The starting design is a nanobody that lies across a strand and a helical face of its target, the curli assembly component CsgE from Prolixibacteraceae.

Target sequence: MEIEIDGLLVDDTKTKTGKDFYDLFYGSWEAPKDAKNFTITISEKPFRLSSTLIVVSINDTPVYQSVLQPRQDIVEGLSQDAISTTQSYLANYEEIMKQLNGDDMAGSGIF

Starting nanobody: QVQLQESGGGLVQPGGSLRLSCAASGTSSRIYFMGWYRQAPGKERELVASIDAVDSTKYAESVEGRFTISRDNVKNTLYLQMNSLKPEDTAMYYCRDLLTLSWGQGTQVTVSS

Folding the sequences together gives this model.
């Protein structure tokens, strides 16, 4: 089998709050049926003076972004949103790619 | 869970401009990966613009340089600014949540002299 969940999930977080987000995500995330050969990366970007954006990408496509705050209830909610979002993207992956890769699209080139 | 409602369509002369809006409602302010589609009479629905979670955009070649997709996460509203409109842009325009594959109702754009 190509991949276990750990092999496809990259922890690129830098802060304690980001690590808490990652741990919650990792602990609950489960790949949708038939999803294969993907990499999920959880990373952080600075936001304002004392805040961080959490960014979740699938195969270098950002599919989720939000402001982290160092409150457990907020981090739990954001982690759950990211889990739902990444599962939706992967579950619909073929249709999303059919729309984007089958067309002659121009732009930032994330796809 | 997300409900999408388009507005801003109408009749416009060639070379004119329109701004479409797509209001998202339902749970929270979650419009992370969105697209505008259009469907001309007798044709299949096609993606014309998309925007991802970090505001990176992509456009169909036929609209590149003329259309601009944008998002206001405070208002949970997706926009499509359409400039230099041509008769071939005549279509029903739909917004779509690309993560849940949910469609809006559509708004008609007609470019005619």
């Amino acid at each position: 089998m190509e991949i276990e969940i750990d092999g496809l999930l990259v922890d690129d977080t830098k802060t304690k709050t980001g690590k808490d987000f990652y741990d919650l995500f990792y602990g609950s995330w489960e790949a949708p049926k038939d999803a294969k050969n993907f990499t999920i990366t959880i990373s952080e970007k600075p936001f304002r003076l004392s805040s961080t954006l959490i960014v979740v990408s699938i195969n270098d496509t950002p599919v989720y972004q939000s402001v982290l705050q160092p409150r457990q209830d907020i981090v739990e909610g954001l982690s759950q949103d990211a889990i739902s979002t990444t599962q939706s993207y992967l579950a619909n992956y073929e249709e999303i790619m059919k729309q984007l890769n089958g067309d002659d699209m121009a732009g930032s080139g994330i796809f | 869970q997300v409900q999408l409602q388009e507005s801003g369509g109408g009749l416009v002369q060639p070379g004119g401009s329109l701004r479409l809006s797509c209001a998202a409602s339902g749970t929270s302010s979650r419009i992370y990966f969105m697209g505008w589609y259009r469907q001309a009479p007798g044709k299949e629905r096609e993606l014309v613009a998309s925007i991802d979670a970090v505001d990176s955009t992509k456009y169909a070649e036929s609209v590149e340089g003329r259309f601009t997709i944008s998002r206001d996460n405070v208002k949970n509203t997706l926009y499509l600014q359409m400039n230099s409109l041509k008769p071939e842009d005549t279509a029903m325009y739909y917004c779509r949540d690309l993560l849940t594959l949910s469609w809006g109702q559509g708004t008609q754009v007609t470019v005619s002299s």

All structures and binding changes here come from a computational model, not from measurement. Residues are numbered sequentially along each chain, not by an antibody scheme.

In CDR2, the binder's A53 forms a backbone hydrogen bond with the target's strand at P62, flanked by D52 and V54, while K58 reaches the target's G109 and F111. In CDR1, Y32 rests on the target's Y64, and F33 on its Y89 and F111. CDR3 meets the helical face, with L99 against the target's T85 and Y89, and L101 against its N92 and E95. Framework residues Y37 and L47 cover the target's Q99, L100 and M105. Each round makes substitutions in the template, the best binder so far, and is compared with it.

In round 1, does F33G/T100S reduce affinity for the target? Yes, predicted affinity falls. The binder's F33 lies against the target's Y89 and F111, whereas its T100 only grazes the target's N92. Losing an aromatic ring could leave a gap, but the variant has no reliable pose and the substitutions are not separated.

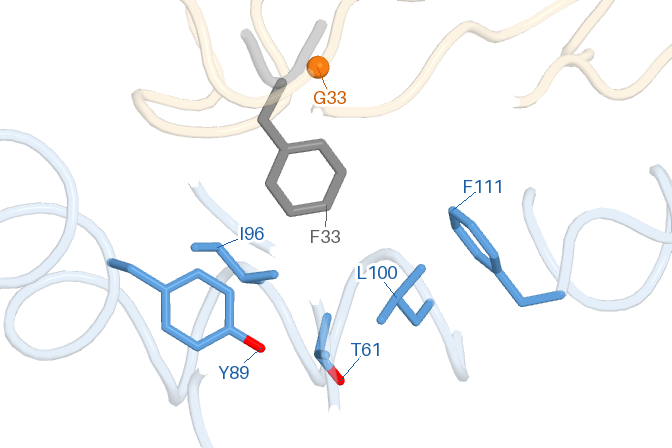
F33G near the target's Y89, L100 and F111, with the old side chain gray, the new one orange and target residues blue. The close-ups each come from a single predicted structure, whose polar contacts are dashed; a bond that most other predictions lack is treated as absent in the text.

Imagine a binder differing from the template only by L101N. How would its affinity compare? It is predicted to be lower. Leucine lies along the target's helical N92 and E95, and the variant cannot be placed with confidence. Even polar residues offer carbon surfaces to lean on, which the more polar asparagine probably covers less well.

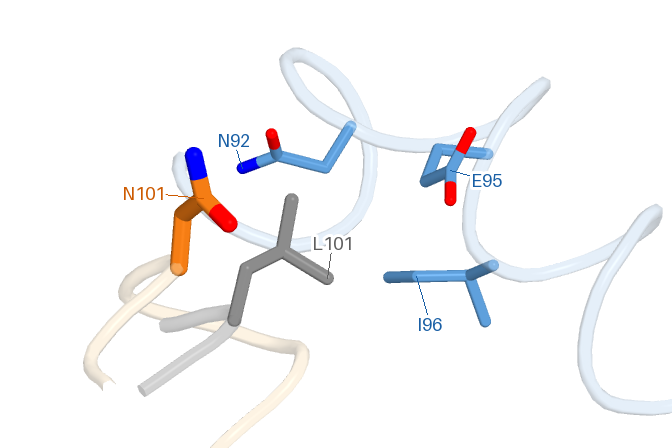
L101N beside the target's N92, E95 and I96.

Would one anticipate Y59F/T100S to bind less well than the template? No, comparable binding is predicted, and the template stays. Y59 skims the target's D104 and M105; F59 gains a backbone hydrogen bond with its A106, while the binder's A53 loses its packing against P62. Serine brushes the target's N92 just as threonine does. This tolerance of T100S points toward F33G as the likelier problem in round 1.

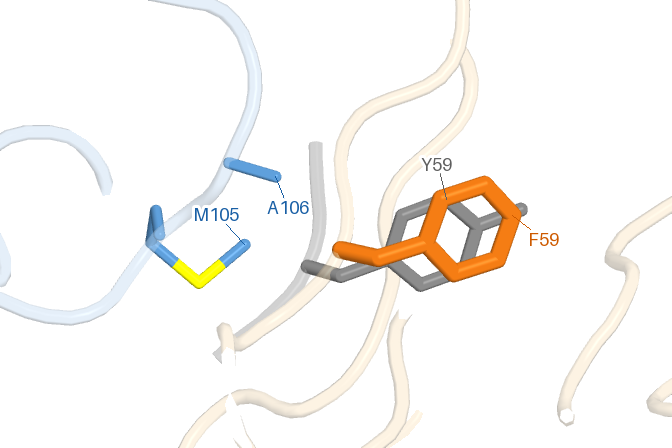
Y59F beside the target's M105 and A106.

What does A53V/S56K/L101G do to binding? It weakens predicted binding greatly. A53 fits against the target's P62, V63 and Y64, where branched valine might crowd the backbone pairing. S56 has no lasting contact, and glycine removes the side chain that meets the target's N92 and E95. With no dependable pose, the blame cannot be divided.

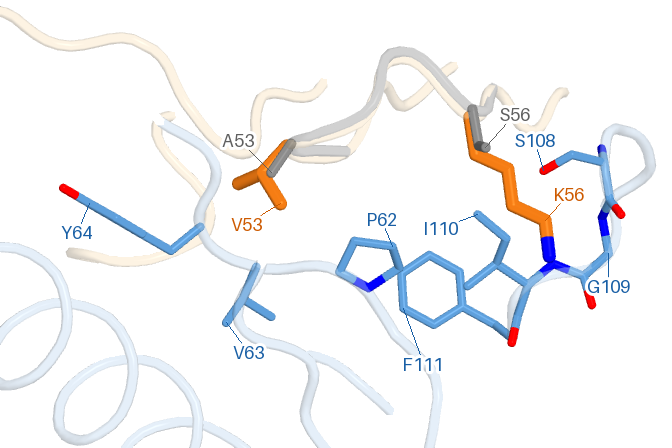
A53V and S56K laid onto the template's pose, with the target's P62 to Y64 and S108 to F111.

Does T57S/Y59K/L98K lower affinity? Yes, the modelled drop is large, and no clear pose emerges. T57 makes no regular contact, Y59 skims the target's D104 and M105, and L98 grazes its I96. Such light contacts do not explain the loss, although two new charges could disturb the loops or their nonpolar surroundings.

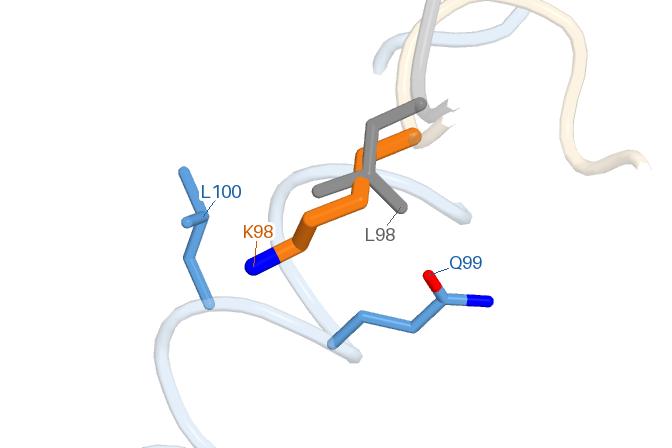
L98K near the target's Q99 and L100.

Suppose round 6 changes only L101G. How does affinity compare? It is predicted to be far lower, with the binding position left uncertain. Glycine offers no side chain to the target's N92 and E95 and may also loosen CDR3. This substitution alone could account for round 4, which therefore says little about A53V or S56K.

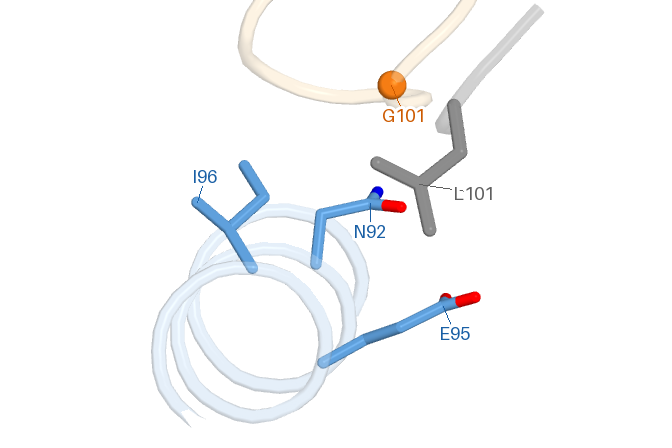
L101G beside the target's N92, E95 and I96.

Should Y32V/A53Y/L101K bind less well than the template? Yes, much weaker binding is expected. Valine shortens the side chain resting on the target's Y64, tyrosine brings bulk to the close fit at its P62 to Y64, and lysine replaces the leucine against its N92 and E95. Any of these could matter, and the model finds no convincing arrangement.

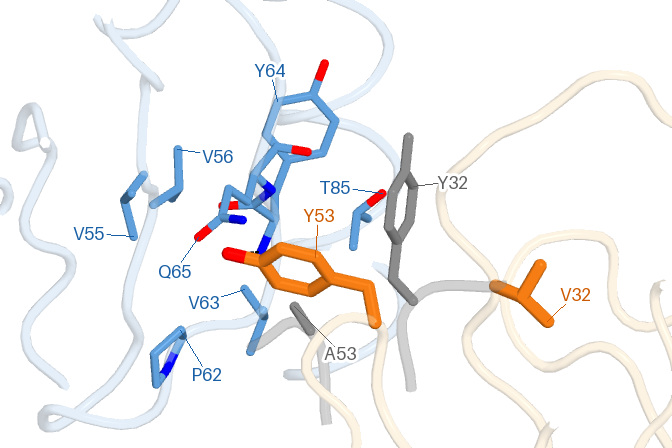
A53Y and Y32V near the target's P62 to Q65 and T85.

What does D52Y do to binding? Nothing notable is predicted, so the template is kept. Aspartate touches the target's P62, whereas tyrosine reaches its L100 in a shifted pose. The binder's F33 gains contact with the target's V63, and its V54 gains a backbone hydrogen bond with P62, but its A53 leaves V63 and Y64. These gains and losses appear to cancel.

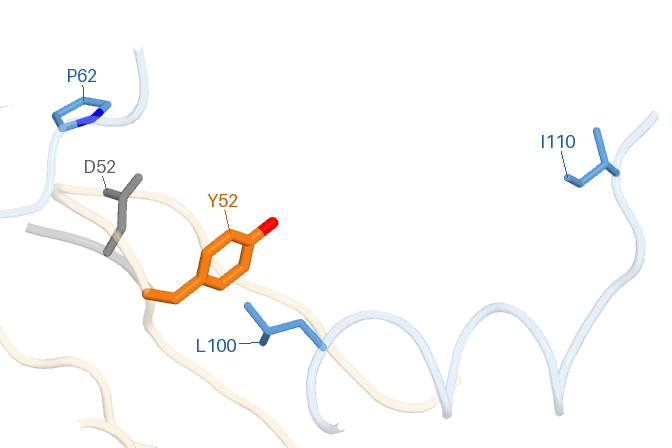
D52Y with the target's P62, L100 and I110.

Does K58I reduce affinity? Yes, computed affinity decreases. Lysine lies against G109 and F111 in the target's tail, and the variant has no trustworthy pose. A long, flexible chain may follow that surface better than a shorter, branched one, even though isoleucine is more hydrophobic.

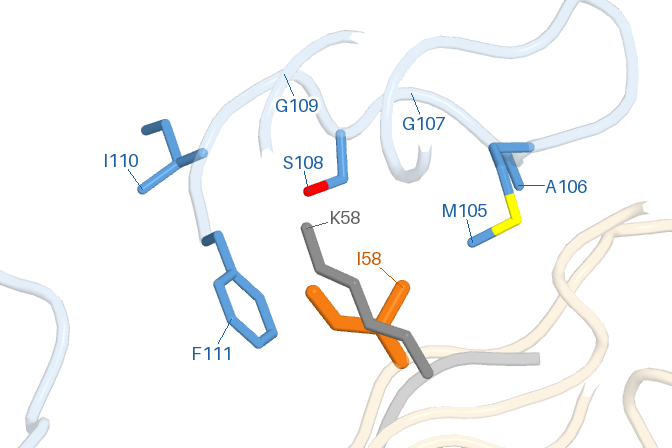
K58I beside the target's M105 to F111.

Picture the template with only L98V changed. Where does its affinity stand? It is predicted to be far lower, and the pose becomes uncertain. Leucine only grazes the target's I96, so the contacts do not explain a loss this large. Position 98 may help shape CDR3, a possibility also consistent with round 5.

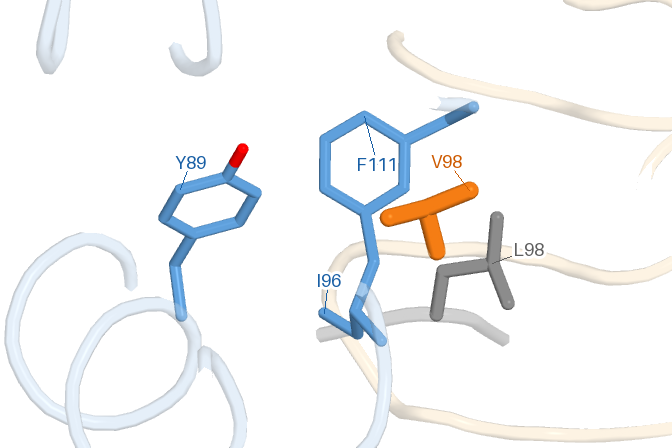
L98V near the target's Y89, I96 and F111.

Would one expect L101F to bind less well? Yes, weaker binding is predicted, without a settled pose. Phenylalanine keeps the hydrophobic character but presents a broad, rigid ring to the target's N92 and E95. Taken with asparagine and glycine, it suggests that leucine's shape matters as well as its greasiness.

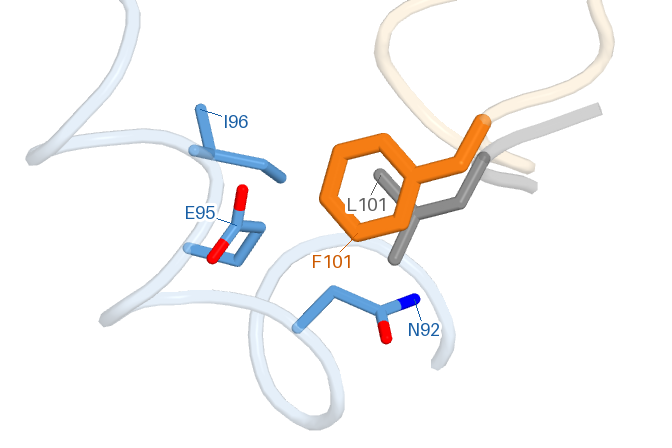
L101F beside the target's N92, E95 and I96.

How does F33Y/L99Y/T100R affect binding? It weakens it in the model. F33 and L99 both meet the target's Y89, and L99 also touches its T85 and hydrogen-bonds through the backbone to its N92, which T100 brushes. Enlarging all three may crowd the helix, but no reliable pose shows whether it does.

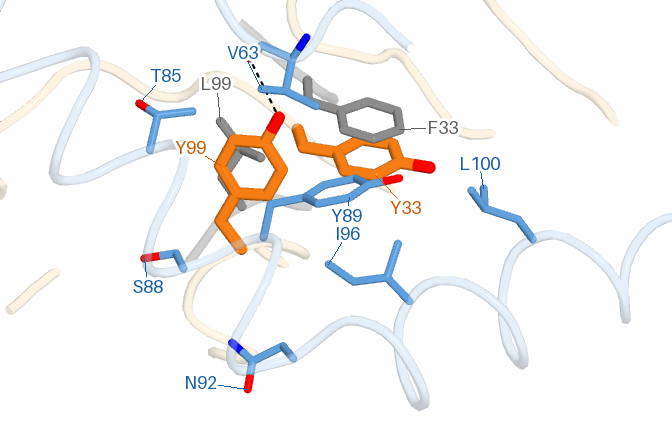
L99Y and F33Y near the target's T85, S88, Y89, N92 and L100.

In round 13, does S56K/L99I reduce affinity? No, predicted affinity increases, and this variant becomes the template. Isoleucine keeps leucine's contacts with the target's T85, Y89 and N92 and adds V63 and S88, spanning strand and helix. The binder's Y32 also gains the target's T85, and its L101 gains I96. Neither serine nor lysine at 56 holds a contact, so a better fit at 99 is the likelier explanation, though it is not isolated.

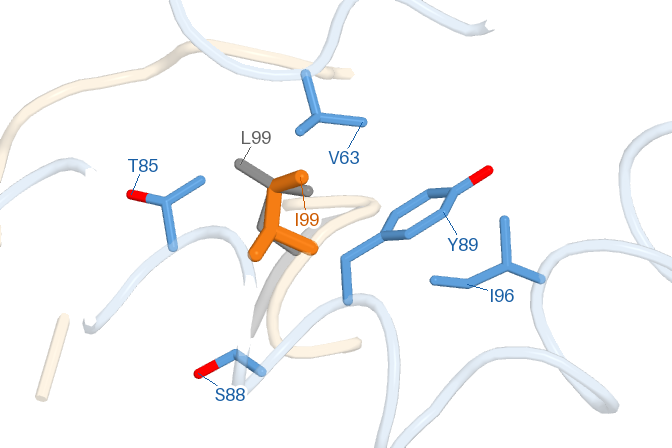
L99I among the target's V63, T85, S88 and Y89.

Imagine this new template with only Y32Q added. How would its affinity compare? It is predicted to be higher, and Q32 is carried forward. Tyrosine touches the target's Y64 and T85 and hydrogen-bonds to its D81. Glutamine keeps Y64 and instead hydrogen-bonds to the backbone of the target's Q65, while the binder's S29 picks up D81. A flexible amide seems well suited to the exposed backbone of this strand.

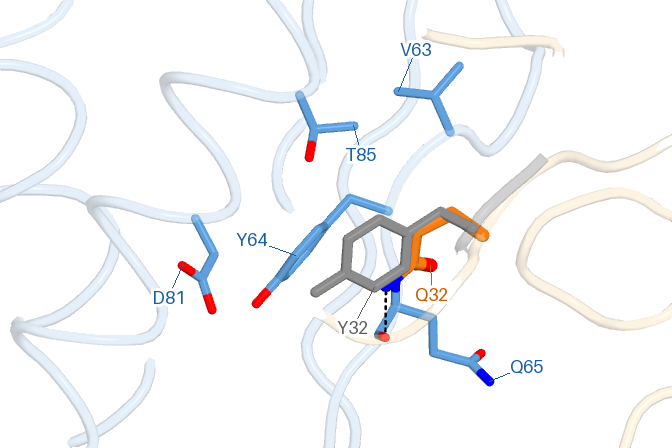
Y32Q with the target's Y64, Q65, D81 and T85.

Would one anticipate weaker binding from S28G? No, predicted binding is about the same, and the template is unchanged. Neither residue at 28 keeps a contact with the target. The hydrogen bond from the binder's S29 to the target's D81 disappears, which suggests that it contributes little.

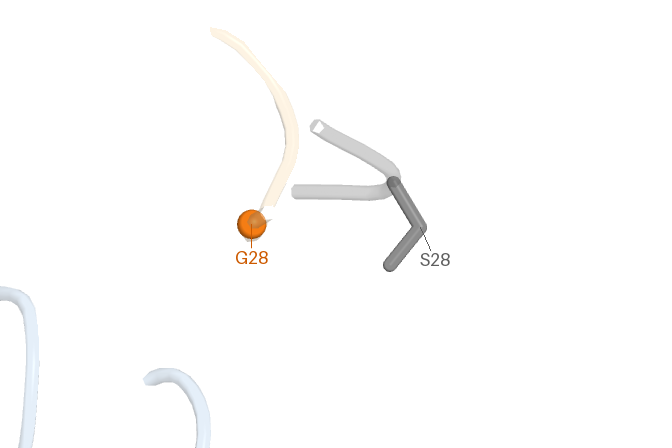
S28G with the old binder laid onto the new pose, and no target residue close enough to draw.

What does R30Q/I99R/L101M do to binding? It weakens predicted binding sharply and leaves the pose unresolved. R30 hydrogen-bonds to the backbone of the target's Q65, I99 nestles among its V63, T85, S88 and Y89, and L101 covers its N92, E95 and I96. A long, charged arginine looks ill suited to the snug site at 99, but the other substitutions may share the cost.

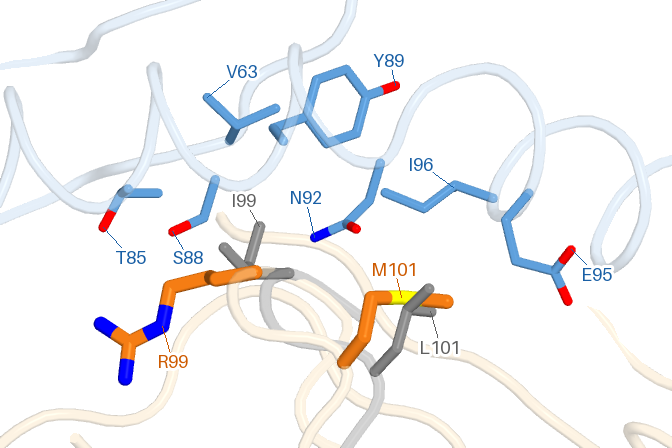
I99R and L101M near the target's V63, T85, Y89, N92 and E95.

Does D52M/K58V/Y59M reduce affinity? Yes, by a large margin in the model. M52 only brushes the target's P62, V58 trades its F111 for M105 and I110, and M59 stays peripheral. The pose shifts: the binder's A53 gains a hydrogen bond to the target's Q65, but its V54 loses V55, and its E46 approaches the like-charged D104. The loss cannot be assigned, though it echoes the earlier branched replacement at 58.

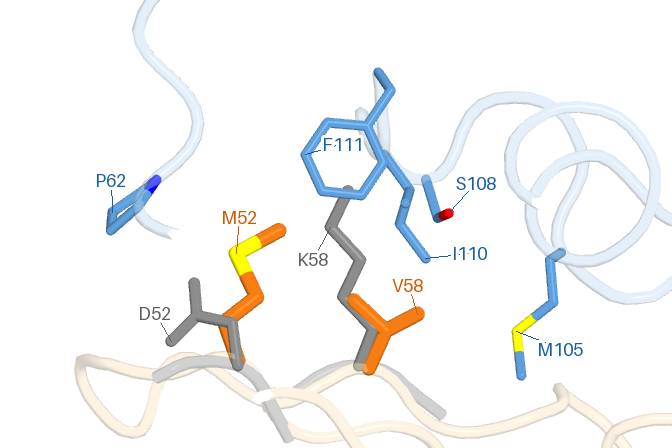
K58V and D52M with the target's P62, M105, I110 and F111.

Consider a binder differing only by V54Q/L98M/I99N. How would its affinity compare? It is predicted to be far lower. Q54 retains the target's V55 and P62, and M98 touches only lightly, as leucine does. N99 still meets the target's T85 and hydrogen-bonds to the backbone at V63 and Y89, but loses the packing against V63, S88 and Y89 and the bond to N92. Polar bonds may be a poor trade for that fit, although position 98 has already proved sensitive.

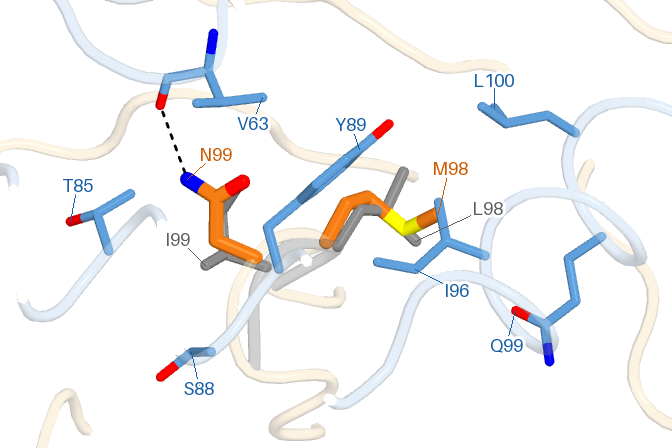
I99N and L98M with the target's V63, T85, Y89, I96 and L100.

Should S28G/S29A/F33L bind less well than the template? No, better binding is predicted, and all three substitutions are kept. Position 28 stays out of contact, and A29 gives up the hydrogen bond to the target's D81. L33 keeps the target's Y89 and L100 but drops T61, while the binder's L101 loses I96. The contacts do not explain the gain. Leucine may sit more comfortably than the ring, but it is not tested alone.

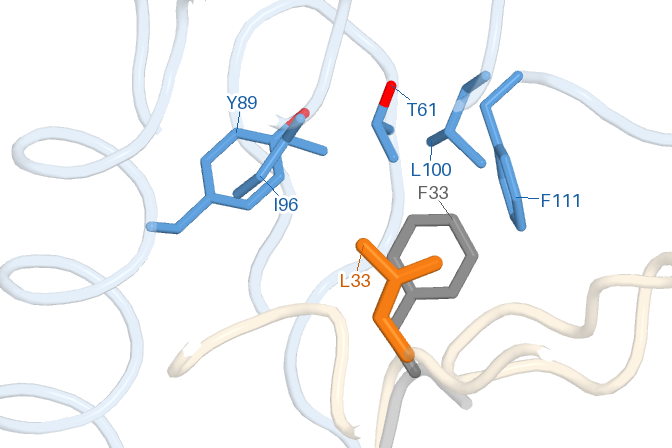
F33L among the target's T61, Y89, I96 and L100.

This variant, S28G/S29A/Y32Q/F33L/S56K/L99I relative to the start, is the best overall. Its interface is confidently modelled, and it is predicted to bind far better than the starting design.

Final nanobody: QVQLQESGGGLVQPGGSLRLSCAASGTGARIQLMGWYRQAPGKERELVASIDAVDKTKYAESVEGRFTISRDNVKNTLYLQMNSLKPEDTAMYYCRDLITLSWGQGTQVTVSS

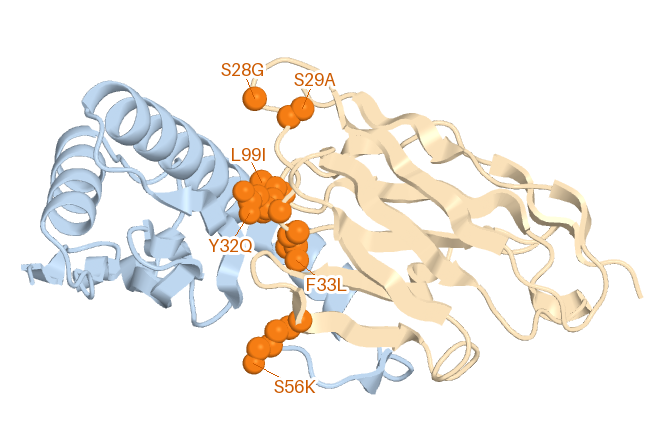
The final complex, with the target pale blue, the binder pale orange and the side chains that differ from the start as orange spheres.

Against this target, the predictions favor well-fitted aliphatic side chains along the helical face: isoleucine at binder position 99 against the target's T85, S88 and Y89, leucine at 101 against its N92 and E95, and leucine at 33 against its Y89 and L100. Only the choice at 101 rests on single substitutions. Leucine at 98 is worth keeping despite its light contact, and the framework's Y37 and L47, never varied, continue to cover the target's Q99, L100 and M105.

Along the target's strand, the favored design pairs the backbone of a small A53 with P62, sets V54 beside it, and uses glutamine at 32 to reach the backbone of Q65. A long lysine at 58 suits the target's F111, while binder positions 28, 29, 52 and 56 appear more forgiving. The predictions argue against shrinking, enlarging or adding polarity at 101, and against short branched residues at 58 or 98. With less certainty, since these come only in combinations, they also discourage glycine at 33 and polar, charged or aromatic residues at 99.